The target was the bacterial filamentation induced by cAMP protein, Fic.

Target sequence: MHKARVWECANRYRINERQRLVLNRMLDDFQGYMNNAKYATIAKCSGDTALRDIRSLLEWGLFIQNAGGGRSTSYRLAMAKELGEETR

Starting binder sequence: MTPEERAAFLKEATFDIMEAALKFVQSKFGAMGEEMEVVLDDYLEKIQAAMDAGEYLKALNLAIELMEELEKIEKKYQ

Predicted complex (target, then binder):
Amino acid sequence: MHKARVWECANRYRINERQRLVLNRMLDDFQGYMNNAKYATIAKCSGDTALRDIRSLLEWGLFIQNAGGGRSTSYRLAMAKELGEETR
Amino acid sequence: MTPEERAAFLKEATFDIMEAALKFVQSKFGAMGEEMEVVLDDYLEKIQAAMDAGEYLKALNLAIELMEELEKIEKKYQ
Repeated sequence: MHKARVWECANRYRINERQRLVLNRMLDDFQGYMNNAKYATIAKCSGDTALRDIRSLLEWGLFIQNAGGGRSTSYRLAMAKELGEETR
Repeated sequence: MTPEERAAFLKEATFDIMEAALKFVQSKFGAMGEEMEVVLDDYLEKIQAAMDAGEYLKALNLAIELMEELEKIEKKYQ
């Protein structure tokens, strides 16, 4: 199950409360892409805090940066397959 | 109400509206949802900048304006 794989990965890396809140939201009823402003909105934090949190999630493989095609950076939650296949 | 309490109230109200706008946009699909997403991204960036600058009344007014623009888009597709 995707939720179980996400939480297994998240528990390995000692995510903070903001990251847990955002991951919960993205696994529950979130559609579309994530970006710094949406992260900050959900976590009720500054843009700098959001950026730092997102960098960690990218490093840990929980977030995947979408391919650039515009002016804004966006992310998605890694799929269960990506959480298993990107650990080489 | 102290200036600190007023600032906290305005910040909380602004975040509440931003959250509501995000949930509203995420409930929409197709061309309408795509158009709303563009407006949402633009406004959230502006609201965050105002919040970071300590301009909390400006941020709140922008958040209210965001909801108005999303409603206009919704009516456009009805």

All structures were computed rather than measured, and every effect reported rests on a model's assessment of the predicted interface.

## Variant 1

Phe15Leu, Glu19Gln and Leu44Ile together were predicted to bind far worse than the starting design, which served as the template. In the template's first helix, Phe15 packed against target Thr41 and Lys44, and Glu19 formed a salt bridge with target Arg25. Leu44, in the second helix, rested on target Ala37. The variant could not be placed reliably, and no single edit could be blamed.

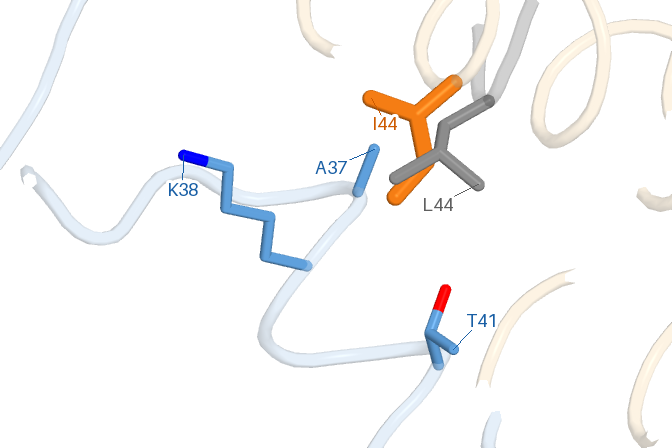
Leu44Ile beside target Ala37, Lys38 and Thr41, with the old side chain gray, the new one orange and target residues blue. Dashes in these pictures mark polar contacts in a single prediction; some don't hold up in repeat predictions, and the text doesn't count them.

## Variant 2

Under Met18Lys, predicted binding was much worse. Met18, in the binder's first helix, had lain against target Thr41, and no dependable binding mode remained. Lysine is similarly long and flexible, so the cost of burying its charge was a plausible cause.

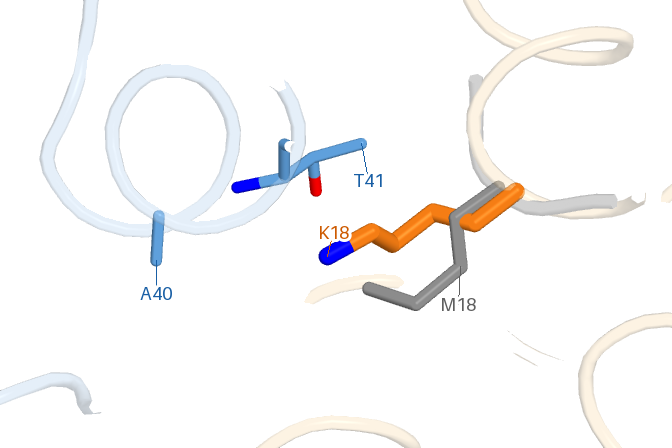
Met18Lys, superposed on the template's pose, with target Ala40 and Thr41.

## Variant 3

For Leu22Trp, the computed consequence was a large loss of binding. Leu22, in the binder's first helix, had packed against target Lys38 and Ile42. The model found no convincing arrangement with tryptophan, whose broad rings may not have fitted the space.

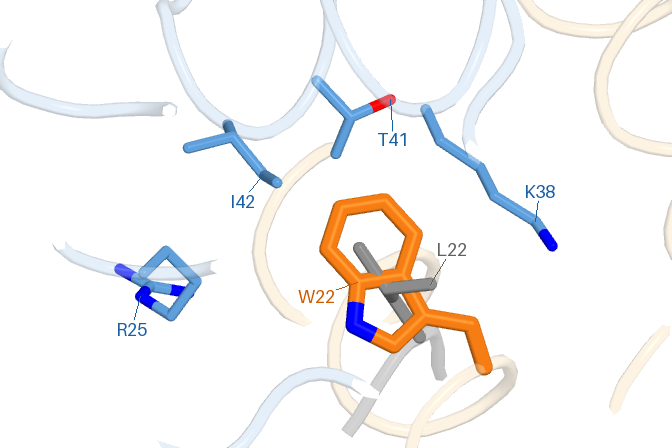
Leu22Trp with target Arg25, Lys38, Thr41 and Ile42.

## Variant 4

Gln26Asp left the binder's predicted hold about as it was. Gln26, late in the first helix, had packed on target Phe30 and hydrogen-bonded to the backbone of target Gln31. Aspartate instead formed a salt bridge with target Arg25 and bonded to Gln31 through its own backbone. Gains and losses apparently balanced, and the template was retained.

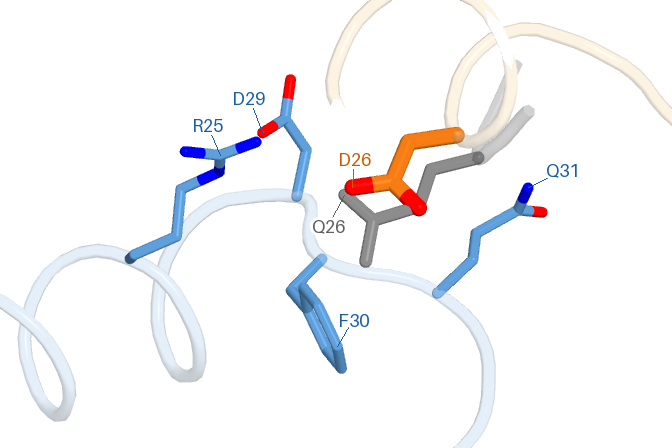
Gln26Asp with target Arg25, Asp29, Phe30 and Gln31.

## Variant 5

Leu22Glu made the design a far weaker binder in the prediction. Leucine's packing on target Lys38 and Ile42 gave way to an uncertain placement. Glutamate could in principle have paired with the lysine, but the site appeared to need a nonpolar side chain more than a complementary charge.

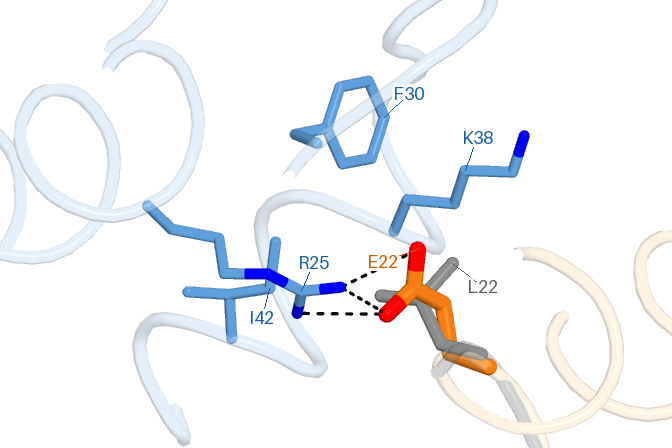
Leu22Glu with target Arg25, Phe30, Lys38 and Ile42.

## Variant 6

The binder with Met18His was a much weaker predicted hit than the template. As with lysine, no trustworthy complex emerged. Both replacements brought polar nitrogen atoms to the spot where methionine had met target Thr41, suggesting a preference for nonpolar packing there.

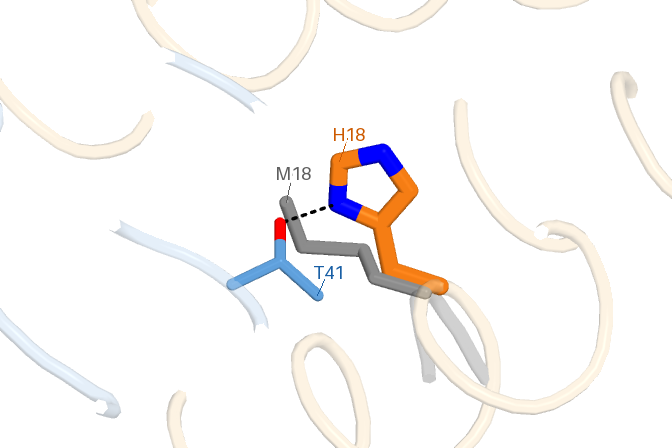
Met18His with target Thr41.

## Variant 7

Phe29Val, Glu37Leu and Leu44His together had far worse computed binding than the template. Binder Phe29, in a loop, had made no lasting contact. In the second helix, Glu37 had packed on target Tyr33 and paired with target Lys38, while Leu44 had touched target Ala37. The variant's position on the target was unresolved, and the edits' effects could not be separated.

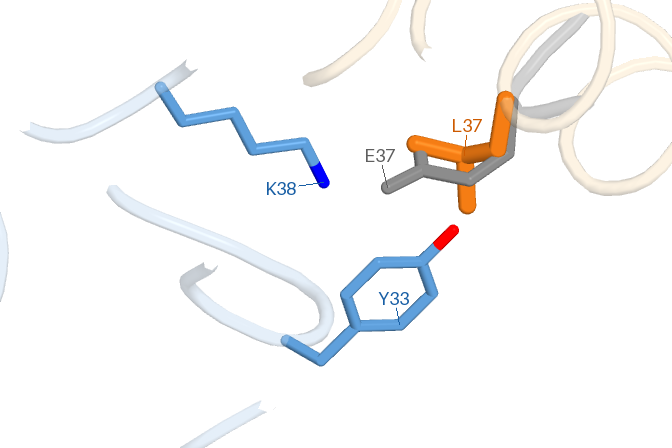
Glu37Leu, superposed on the template's pose, with target Tyr33 and Lys38.

## Variant 8

Under Leu22Phe, modelled binding fell steeply, and no reliable complex was obtained. Phenylalanine preserved the nonpolar character that leucine had presented to target Lys38 and Ile42. Taken with tryptophan, this implied that hydrophobicity was insufficient without the appropriate size and shape.

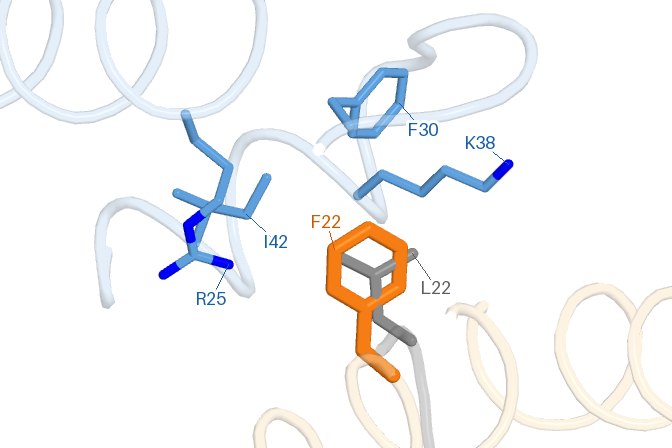
Leu22Phe with target Arg25, Phe30, Lys38 and Ile42.

## Variant 9

For Phe15Asp, the predicted consequence was worse binding. Phenylalanine had covered target Thr41 and Lys44, whereas the short, charged aspartate kept no consistent contact. Target Lys44 exchanged its salt bridge with binder Asp16 for one with Glu19. Binder Asp41 gained a bridge to target Lys38, and binder Glu37 lost its packing on target Tyr33. The new ion pairs seemingly could not replace the ring's packing.

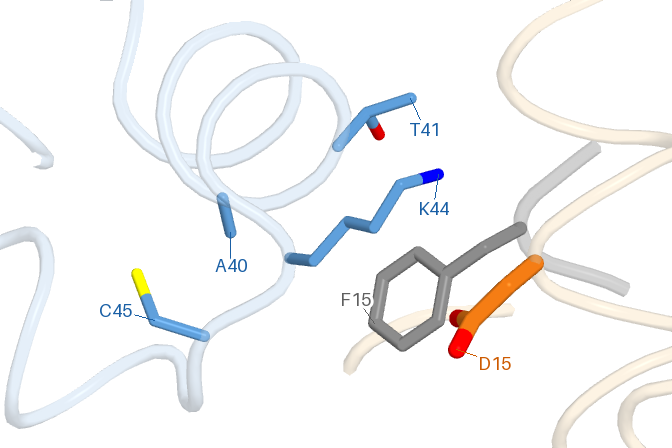
Phe15Asp with target Ala40, Thr41, Lys44 and Cys45.

## Variant 10

Glu37Pro left the modelled grip on the target essentially unchanged. Proline gave up both the packing on target Tyr33 and the salt bridge with target Lys38. Elsewhere, binder Phe29 came to rest on target Gly32, and binder Lys23 lost touch with target Arg25. The glutamate's contacts thus appeared dispensable, though the edit was not adopted.

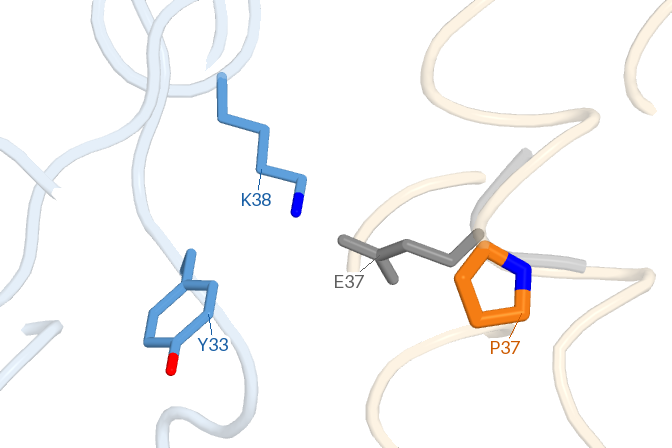
Glu37Pro with target Tyr33 and Lys38.

## Variant 11

Leu22Lys yielded what was predicted to be a much weaker binder, with no well-defined placement. It introduced a positive charge where leucine had met target Lys38 and Ile42. Since glutamate had also fared badly, the loss of fitted nonpolar packing was a likelier explanation than repulsion alone.

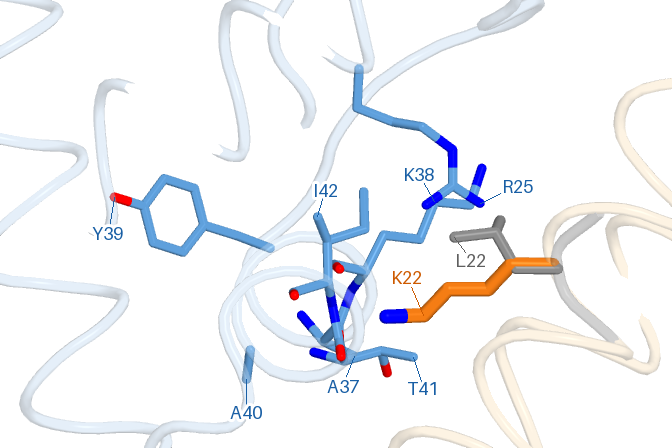
Leu22Lys, superposed on the template's pose, with target residues including Arg25, Lys38, Thr41 and Ile42.

## Variant 12

The binder with Gln26Asn was a stronger predicted hit and became the template. Asparagine kept a hydrogen bond to the backbone of target Gln31, added one from its own backbone, and packed on Gln31 in place of target Phe30. Binder Asp41 gained a salt bridge with target Lys38, and binder Gln48 reached target Gly47, while binder Glu37 lost contact with target Tyr33. Equally short aspartate had brought no gain, suggesting that the neutral amide mattered as well as the length.

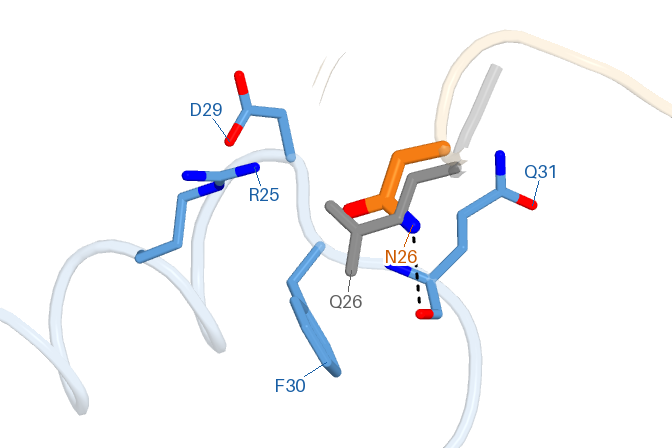
Gln26Asn with target Arg25, Asp29, Phe30 and Gln31.

## Variant 13

Leu22Phe, Lys28Tyr and Asp52His together were computed to bind far worse than the template. Binder Lys28, in the loop, had only grazed target Gln31, while Asp52, in the second helix, had hydrogen-bonded to the backbone of target Gly47. No credible complex was found. Leu22Phe alone had been very damaging in the earlier template and could have sufficed here, leaving the other edits' effects unknown.

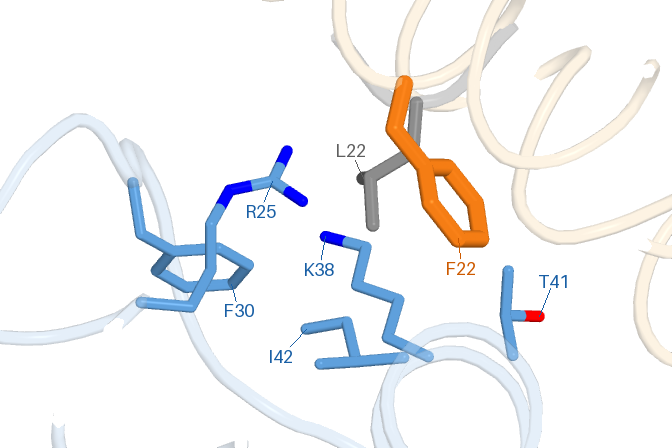
Leu22Phe, superposed on the template's pose, with target Arg25, Phe30, Lys38, Thr41 and Ile42.

## Variant 14

Under Leu22Val, Phe29Ile and Leu44Ile, predicted binding was greatly reduced, and the binder's placement was uncertain. In the template, Leu22 and Leu44 both packed on target Lys38, and Phe29 brushed target Gln31. All three replacements were β-branched, a shape that suits helices less well than leucine's. Valine may also have been too short to reach target Ile42, but neither explanation was tested separately.

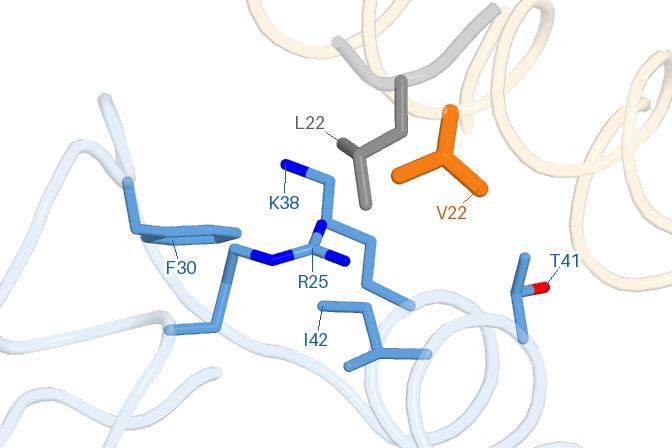
Leu22Val with target Arg25, Phe30, Lys38, Thr41 and Ile42.

## Variant 15

For Gln48Val, the computed consequence was improved binding. Gln48, in the binder's second helix, had lain against target Gly47. Valine packed instead on target Ala37 and Ala40, and binder Asp52 gained contact with target Ser46. A compact nonpolar group probably matched the two alanine methyls better than a long polar one. This variant became the template.

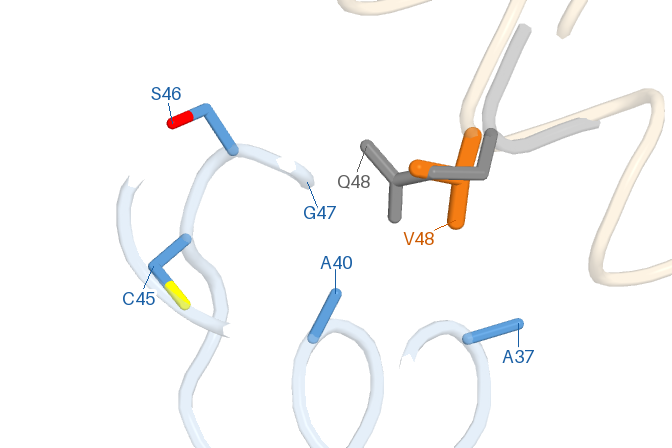
Gln48Val with target Ala37, Ala40, Cys45, Ser46 and Gly47.

## Variant 16

Glu19Asp, Asp41Asn and Ala50His together tightened the predicted hold and were carried forward. Binder Asp19 preserved the salt bridge with target Arg25 on a shorter side chain. In the second helix, Asn41 kept the hydrogen bond to target Asn35 but lost the bridge to target Lys38, and position 50 had no persistent contact before or after. These contacts did not explain the gain, which could not be assigned to any one edit.

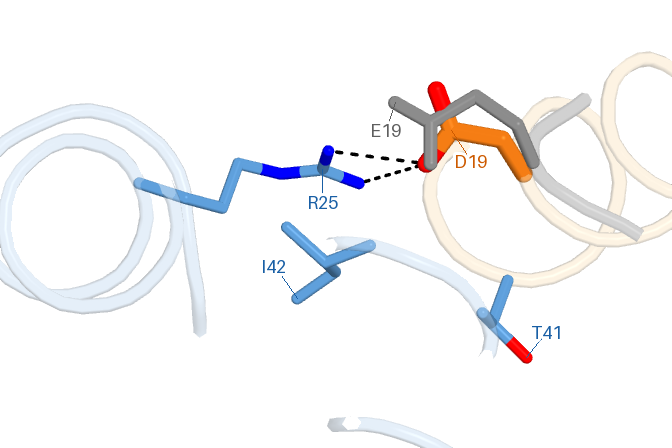
Glu19Asp with target Arg25, Thr41 and Ile42.

## Final design and interface preferences

The best design was variant 16, which carried Glu19Asp, Gln26Asn, Asp41Asn, Gln48Val and Ala50His. It had a confidently modelled interface and was predicted to bind far better than the starting design.

Final binder sequence: MTPEERAAFLKEATFDIMDAALKFVNSKFGAMGEEMEVVLNDYLEKIVAHMDAGEYLKALNLAIELMEELEKIEKKYQ

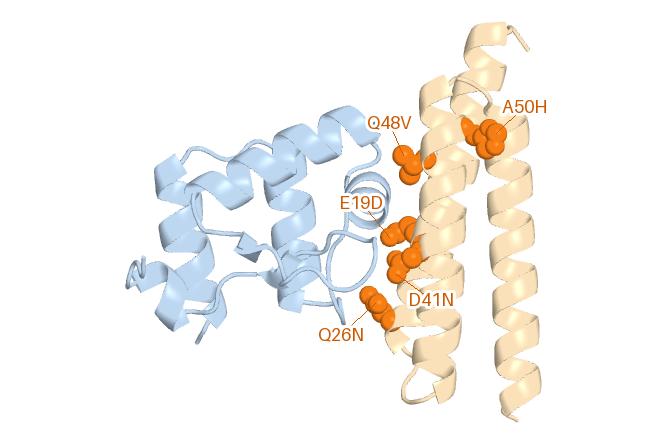
The whole final complex, with the target pale blue, the binder pale orange and side chains differing from the start as orange spheres.

The predictions favored a nonpolar core on the binder's first helix: aromatic Phe15 against target Thr41, Lys44 and Cys45, flexible Met18 against target Thr41, and Leu22 against target Lys38 and Ile42. They also favored a short neutral amide at binder position 26, bonded to the backbone of target Gln31, and compact, nonpolar valine at position 48, over target Ala37 and Ala40.

Around this core, the best model retained acidic binder residues at 16 and 19, paired with target Lys44 and Arg25 respectively. Binder Asn41 and Asp52 hydrogen-bonded to target Asn35 and the Gly47 backbone, although none of these four positions was edited alone. Binder Glu37 paired with target Lys38 but had earlier proved replaceable by proline.

The predictions argued against aromatic or charged residues at binder position 22, lysine or histidine at 18, and aspartate at 15. Every variant that altered binder Leu44 also scored poorly, though always with other edits, so keeping that leucine was the cautious choice. Overall, the models favored preserving the fitted nonpolar core and refining the positions beside it.